Substitutions in an antibody Fv against an EthD family reductase

The target was an EthD family reductase from Actinomycetota: MDSFKAISCWSAPRPGEVEEFERHYWEVHVPLAAAIPGTVSLTLTRTDEGLEGAPPSYYRVAETVFESREALAAAMRTPQWAALRADAAVMHERFGVTLANGLGTPRPVELSAGG

The starting binder was an antibody Fv with heavy and light variable domains: VH: DVQLQESGPSLVKPSQTLSLTCSVTGDSIKYSLWSWIRKFPGNRLEYMGYVLYDGQTGYNPSLKSRISITRDTSKNQYYLDLNSVTTEDTATYYCANLIKNYWGQGTLVTVSA VL: DIVLTQSPATLSVTPGNSVSLSCRASQSIFTFLHWYQQKSHESPRLLIKAAKTLMSGIPSRFSGSGSGTDFTLSINSVETEDFGMYFCQQNAGEISTFGGGTKLEIK

The predicted pose of the binder on its target:
Amino acid sequence: MDSFKAISCWSAPRPGEVEEFERHYWEVHVPLAAAIPGTVSLTLTRTDEGLEGAPPSYYRVAETVFESREALAAAMRTPQWAALRADAAVMHERFGVTLANGLGTPRPVELSAGG
Amino acid sequence: DVQLQESGPSLVKPSQTLSLTCSVTGDSIKYSLWSWIRKFPGNRLEYMGYVLYDGQTGYNPSLKSRISITRDTSKNQYYLDLNSVTTEDTATYYCANLIKNYWGQGTLVTVSA
Amino acid sequence: DIVLTQSPATLSVTPGNSVSLSCRASQSIFTFLHWYQQKSHESPRLLIKAAKTLMSGIPSRFSGSGSGTDFTLSINSVETEDFGMYFCQQNAGEISTFGGGTKLEIK
Repeated sequence: MDSFKAISCWSAPRPGEVEEFERHYWEVHVPLAAAIPGTVSLTLTRTDEGLEGAPPSYYRVAETVFESREALAAAMRTPQWAALRADAAVMHERFGVTLANGLGTPRPVELSAGG
Repeated sequence: DVQLQESGPSLVKPSQTLSLTCSVTGDSIKYSLWSWIRKFPGNRLEYMGYVLYDGQTGYNPSLKSRISITRDTSKNQYYLDLNSVTTEDTATYYCANLIKNYWGQGTLVTVSA
Repeated sequence: DIVLTQSPATLSVTPGNSVSLSCRASQSIFTFLHWYQQKSHESPRLLIKAAKTLMSGIPSRFSGSGSGTDFTLSINSVETEDFGMYFCQQNAGEISTFGGGTKLEIK
């Protein structure tokens, strides 16, 4: 009933490897992520800037919304999930990037009518 | 412009091993998940199994003692071996990547004495 | 093993009429259900993924619904190119399975 969100944050590849990383990401990794059963939405962000002139803390961020916590648990037992995890290991090995994950229940907030 | 092409014998005798090759052009098999699926004469589809990037496999339990799926990334090919075939194994065999929605054209294999 | 039971086995329809095809799973598969069309001498074609998501290039007369154990593929105003076999497929288990198929034929 309640949706459940996975947030995945990738570190930056080495400067000379950005083009090749982006090609692999869009041609290999993203199709695997998009094929995970139970996915309601998948949003991908490349952080081009940091806040207030700082360098960005992450390079590529994926936000995946699942139907429920139970749907995510079921999806994690599928071969599609195994394929996605195997590619995460390839990205680490090939580009030296690291992955940080978090899972949680999103809570919408009613926005103020402001002035 | 990705193509999956099945090749192998069209006729195999009972008790022999059925061996098929899937040749992939336009994409690399060293990524993703690659499958074999077959369609029986009565239009029933059966998922046979898959191979992953790192060589991990998963097989349909009804076939597990007879099936082997392997790959050769240097040739960009993956393979099906099905041991000890019977006439019940007569089917059209497809290679496929269901994640990327790629299908081969299928190859009919008849098992007959 | 997750068993998918499709019904009816054969459905005869006059072009222009609408039809619904059923797929029932032996246990809950959430929305991990996909619909394929297969015409004679062709490879299967993915129509609907995740119970209700229409694939790019598939006519809007096709739609899918359901979750859990009961799923439906609907075709509004059947056209002559729609005749052929229809299969549901699940990917909720360790190994995928297909339903037995529904043959859609001209009445």

The site was mostly helical. The heavy chain covered a largely nonpolar target surface that included Val28, Ala35, Pro79, Ala82, Ala83 and Ala86, along with the polar Gln80. The light chain met the target's Pro37–Gly38 loop and the stretch from Glu67 to Ala75. Binder residues are labelled heavy or light, and numbering is sequential along each chain.

Each variant was made from the parent sequence, meaning the best design up to that point. All structures and changes in binding were computed, and none was measured.

1. Heavy S32N with light F32I was predicted to destabilize the complex severely. Heavy Ser32 had only grazed target Leu32, whereas light Phe32 had rested against target Pro37, Gly38, Ala74 and Ala75. The variant could not be placed reliably. A flat ring may suit those small residues better than branched isoleucine, although neither substitution was tested alone.

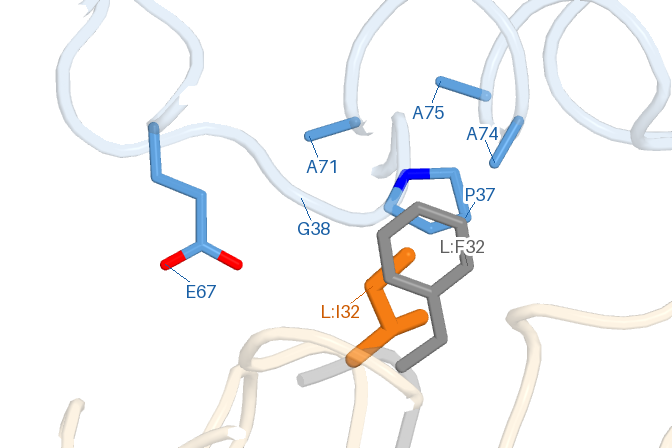
Light F32I near target Pro37, Gly38, Ala74 and Ala75, with the old side chain gray, the new one orange and target residues blue. Here and below, any dashes link polar atoms that lie close in one sampled model; the text counts only contacts that most of the models share.

2. Pairing heavy Y31G with light T31D gave far worse predicted binding. Heavy Tyr31 had touched target His24, Val28 and Val90 and hydrogen-bonded to Arg94, while light Thr31 had hydrogen-bonded to target Glu67. The new contacts were uncertain, but glycine removed a whole side chain and aspartate may have been repelled by Glu67.

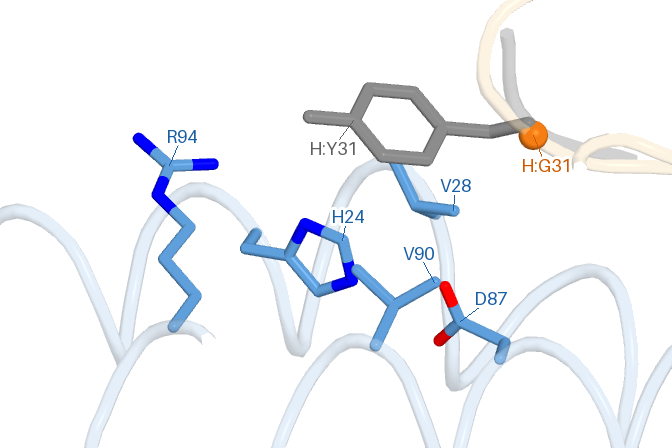
Heavy Y31G with target His24, Val28, Val90 and Arg94.

3. Heavy L33Y was predicted to bind much worse. The leucine had lain against target Pro79, and no dependable structure emerged for tyrosine. The larger ring may not have fitted the available space.

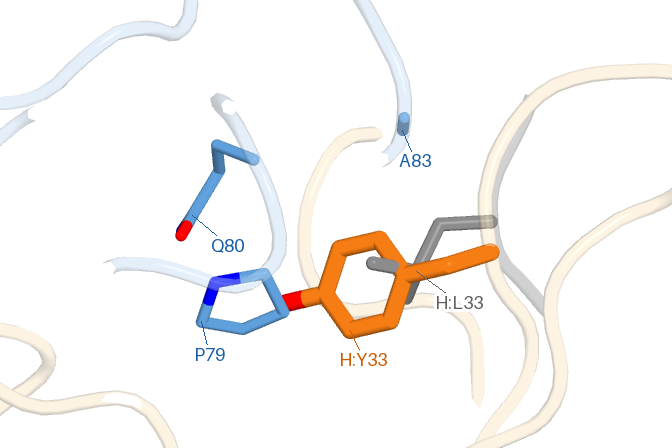
Heavy L33Y beside target Pro79, Gln80 and Ala83.

4. With heavy Y31R, the complex was predicted to be strongly destabilized. Where the arginine sat remained unclear. Like glycine, it probably could not replace the aromatic packing on target His24, Val28 and Val90, and it may also have brought positive charge near target Arg94.

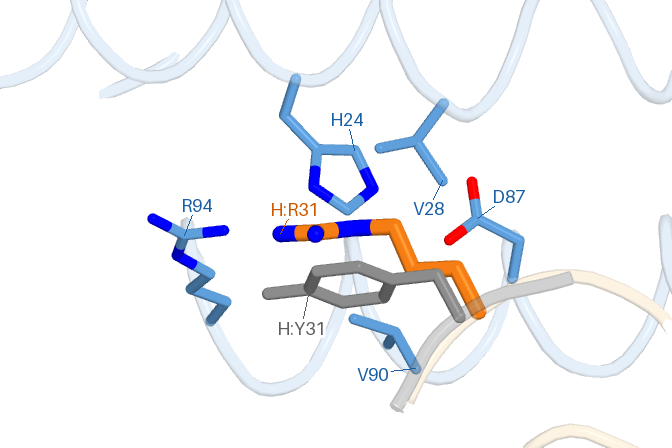
Heavy Y31R laid onto the parent pose, with target His24, Val28, Val90 and Arg94.

5. Heavy L33E was predicted to destabilize the complex greatly. No trustworthy pose showed what replaced leucine's contact with target Pro79. Burying a carboxylate against a nonpolar ring is generally costly, so this result and the tyrosine result together suggested a need for a modestly sized hydrophobic residue.

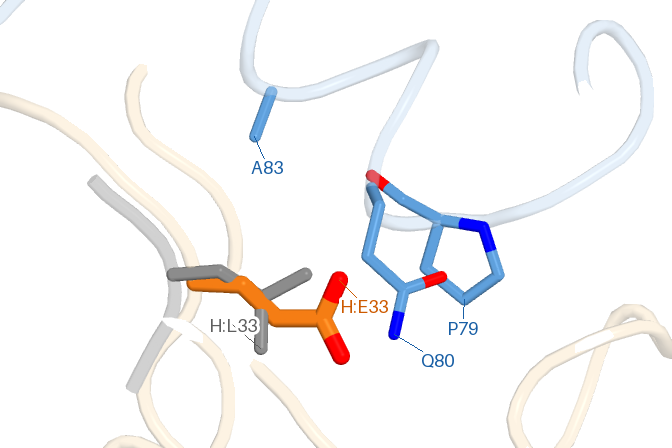
Heavy L33E laid onto the parent pose, with target Pro79, Gln80 and Ala83.

6. The heavy Y50R variant was predicted to bind far worse. Heavy Tyr50 had also rested on target Pro79. The variant's arrangement was unresolved, but a long, charged side chain plausibly suited the proline's surroundings poorly.

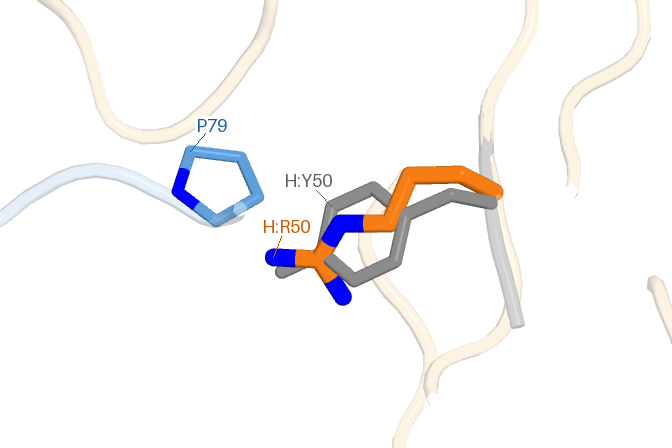
Heavy Y50R laid onto the parent pose, with target Pro79.

7. Together, heavy L33F and heavy L52F were predicted to destabilize the complex sharply. Heavy Leu33 had met target Pro79, and heavy Leu52 had met target Ala82 and Ala83. Both positions stayed hydrophobic, which pointed to bulk or shape, but the pose was uncertain and either ring could have been responsible.

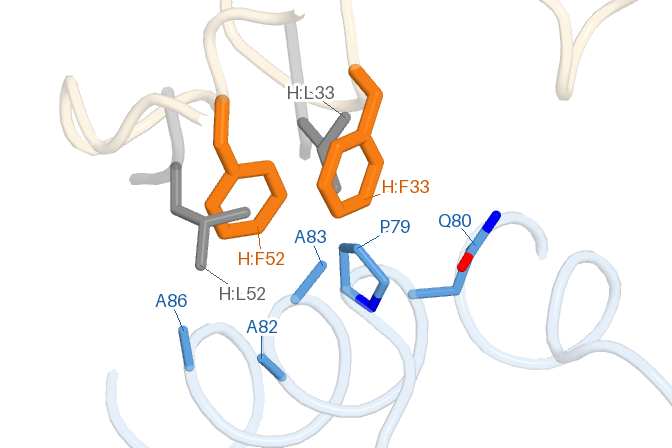
Heavy L33F and L52F near target Pro79, Ala82 and Ala83.

8. Heavy I99P made predicted binding much worse. The isoleucine, in the third heavy-chain binding loop, had contacted target Leu32, Ala35 and Gln80. Proline restricts the backbone and lacks an amide hydrogen, so it may have distorted the loop, though no reliable model confirmed this.

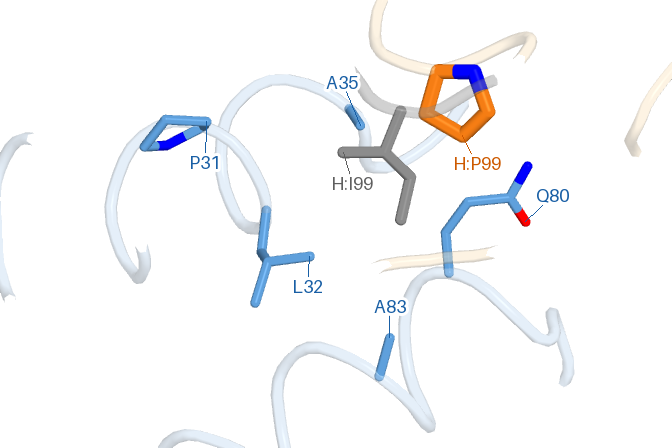
Heavy I99P with target Leu32, Ala35 and Gln80.

9. A variant carrying heavy L33F and light M55E was predicted to bind far worse. Light Met55 had made no persistent target contact, and the new interface could not be defined. Suspicion therefore fell on crowding at target Pro79 by heavy Phe33, although an indirect effect of the glutamate remained possible.

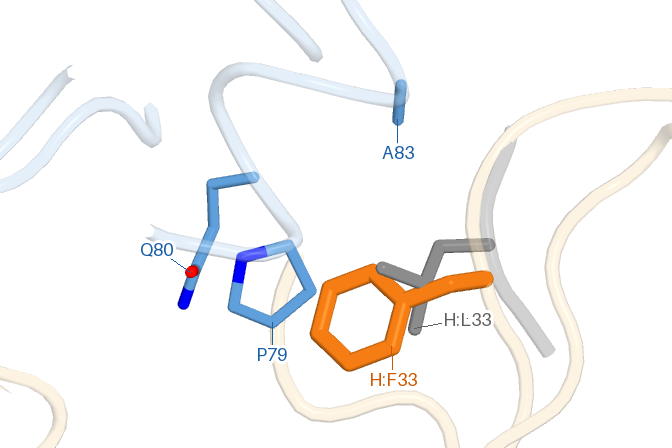
Heavy L33F beside target Pro79, Gln80 and Ala83.

10. Light A92S was predicted to stabilize the complex and entered the parent sequence. Alanine had brushed target Thr78, and serine lightly touched both Thr78 and Ala74. Elsewhere, heavy Tyr31 lost its packing with target Val90, as did light Asn91 with target Gln80. A small hydroxyl may have suited this peripheral position, but the contacts did not explain the gain.

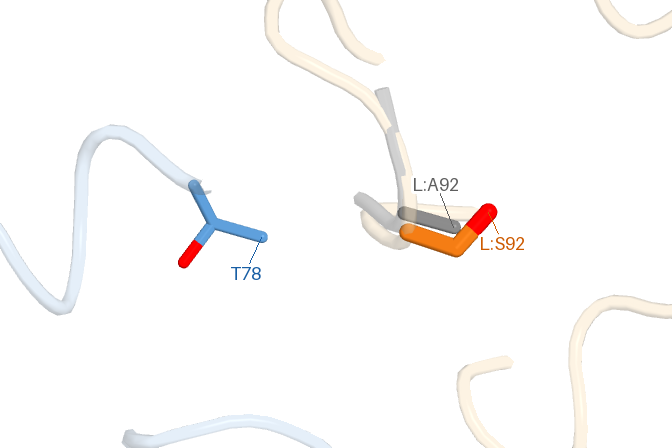
Light A92S next to target Thr78.

11. Heavy Y53N was predicted to bind better and was carried forward. Tyrosine had lain across target Ala86 and Val90, whereas asparagine sat against Ala83 and hydrogen-bonded to its backbone. Heavy Asp54 gained contact with target Ala86, while heavy Ile99 left target Leu32 and heavy Lys100 lost its hydrogen bond to the backbone of target Glu27. The new interactions apparently outweighed those losses, illustrating that even an alanine-rich surface offers polar partners through its backbone.

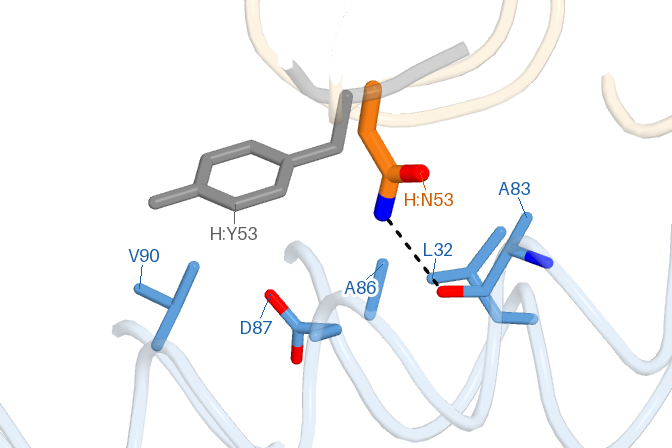
Heavy Y53N with target Ala83, Ala86 and Val90.

12. Light G93S combined with light E94L was predicted to destabilize the complex. Before and after, light position 93 only skimmed target Thr78 and Pro79, and light position 94 skimmed Arg77 and Pro79. The contacts thus offered no explanation. Losing glycine's flexibility or glutamate's attraction to target Arg77 might have mattered.

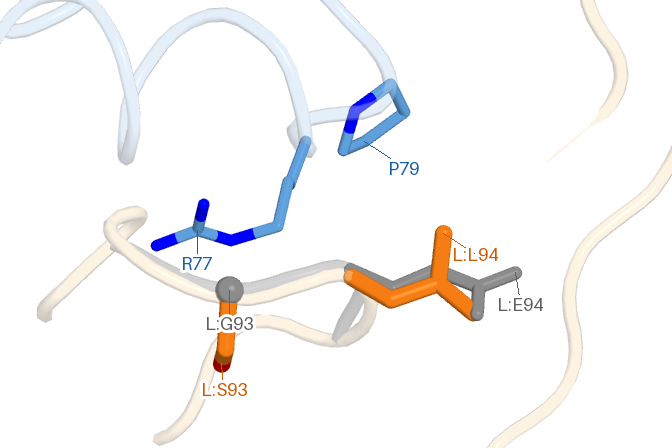
Light G93S and E94L near target Arg77 and Pro79.

13. Heavy D54N with heavy I99D was predicted to stabilize the complex, and both joined the parent sequence. Heavy Asn54 kept the contact with target Ala86. Heavy Asp99 preserved isoleucine's packing on target Ala35 and Gln80 and added a hydrogen bond to Gln80, whose amide can donate to a carboxylate. Meanwhile, light Phe30 gained contact with target Glu67, light Thr31 lost its hydrogen bonding to Glu67, and heavy Tyr31 left target His24. The bond to Gln80 was a plausible source of the gain, but neither substitution was isolated.

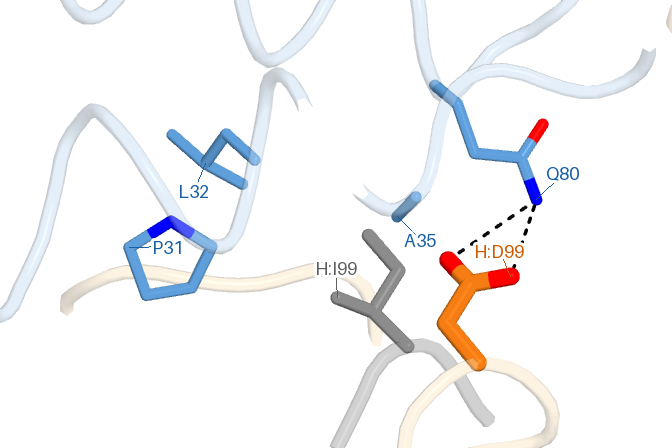
Heavy I99D with target Ala35 and Gln80.

14. Light N91D was predicted to bind far worse than the updated parent sequence. Both side chains lay against target Pro37, so the contacts did not account for the drop. Because their shapes are so similar, the likely cost was a negative charge in a sheltered position or the loss of a hydrogen-bond donor.

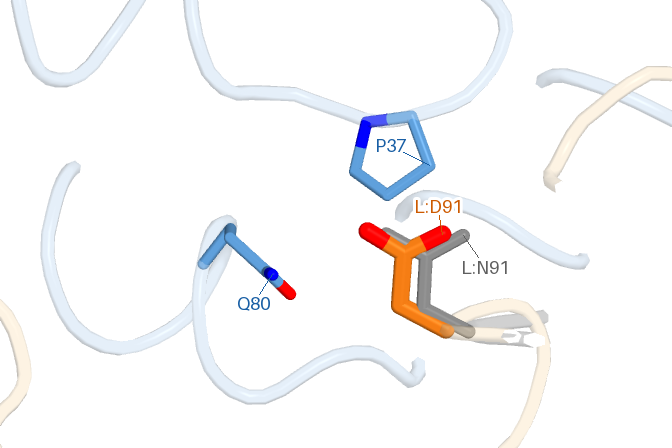
Light N91D beside target Pro37 and Gln80.

15. Heavy Y50V left predicted binding essentially unchanged and was not kept. Valine maintained the contact with target Pro79, and heavy Leu33 additionally reached target Ala83. Set beside the earlier arginine result, this suggested that nonpolar contact mattered more here than an aromatic ring.

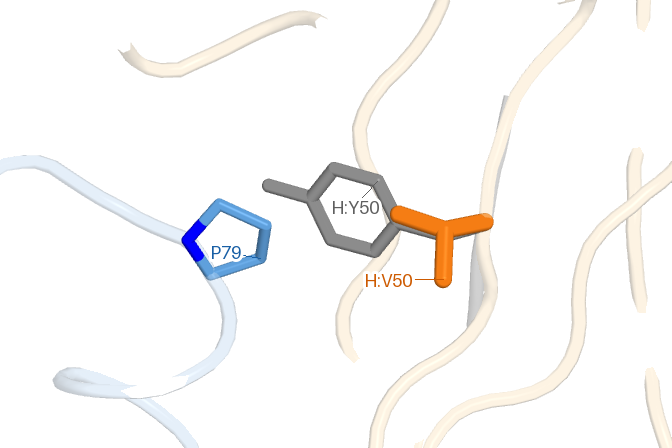
Heavy Y50V next to target Pro79.

16. Heavy S32H plus light E94V was predicted to bind worse. Histidine grazed target Glu27 as well as the Leu32 that serine had brushed, while valine kept glutamate's faint contact with target Arg77 and Pro79. These marginal contacts explained little. Both variants that made light Glu94 hydrophobic fared worse, hinting that its charge helped, but each carried another substitution.

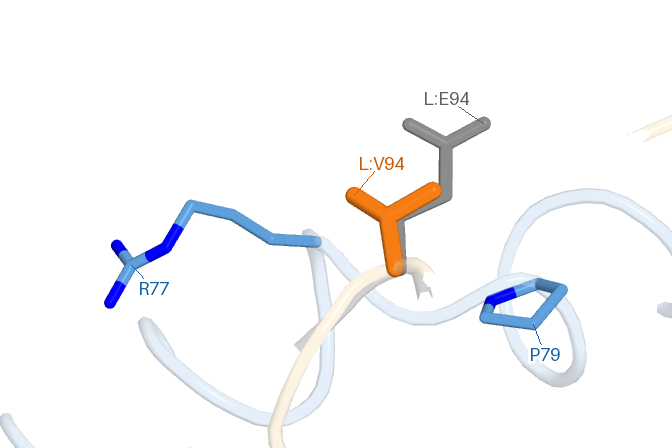
Light E94V near target Arg77 and Pro79.

The best design combined light A92S with heavy Y53N, D54N and I99D. It was predicted to bind far better than the starting design, and its interface was modelled with confidence.

Its sequence was: VH: DVQLQESGPSLVKPSQTLSLTCSVTGDSIKYSLWSWIRKFPGNRLEYMGYVLNNGQTGYNPSLKSRISITRDTSKNQYYLDLNSVTTEDTATYYCANLDKNYWGQGTLVTVSA VL: DIVLTQSPATLSVTPGNSVSLSCRASQSIFTFLHWYQQKSHESPRLLIKAAKTLMSGIPSRFSGSGSGTDFTLSINSVETEDFGMYFCQQNSGEISTFGGGTKLEIK

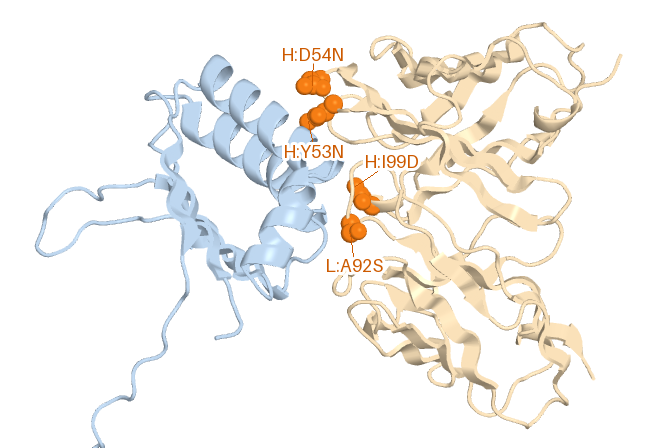
The final complex, with the target pale blue, the binder pale orange and side chains that differ from the start as orange spheres.

Against this target, the predictions favored a close-fitting nonpolar patch around target Pro79 and Ala82, formed by heavy Leu33, Tyr50 and Leu52. Leucine was preferred at heavy position 33, while heavy position 50 accepted tyrosine or valine. Aromatic rings covered the other surfaces: heavy Tyr31 on target Val28, light Phe32 on target Pro37, Gly38, Ala74 and Ala75, and light Phe30, which was never varied, on target Glu67, Glu70, Ala71 and Ala74.

The predictions also favored short polar side chains where a hydrogen-bond partner was within reach: heavy Asn53 at the backbone of target Ala83, and heavy Asp99 at target Gln80, the latter tested only alongside heavy Asn54. Serine was preferred to alanine at light position 92, and neutral asparagine to aspartate at light position 91.

The changes to avoid, by these predictions, were aromatic bulk or glutamate at heavy position 33, arginine at heavy position 50, proline at heavy position 99 and loss of the heavy Tyr31 ring. Paired substitutions gave weaker grounds for leaving light Phe32 and Glu94 in place.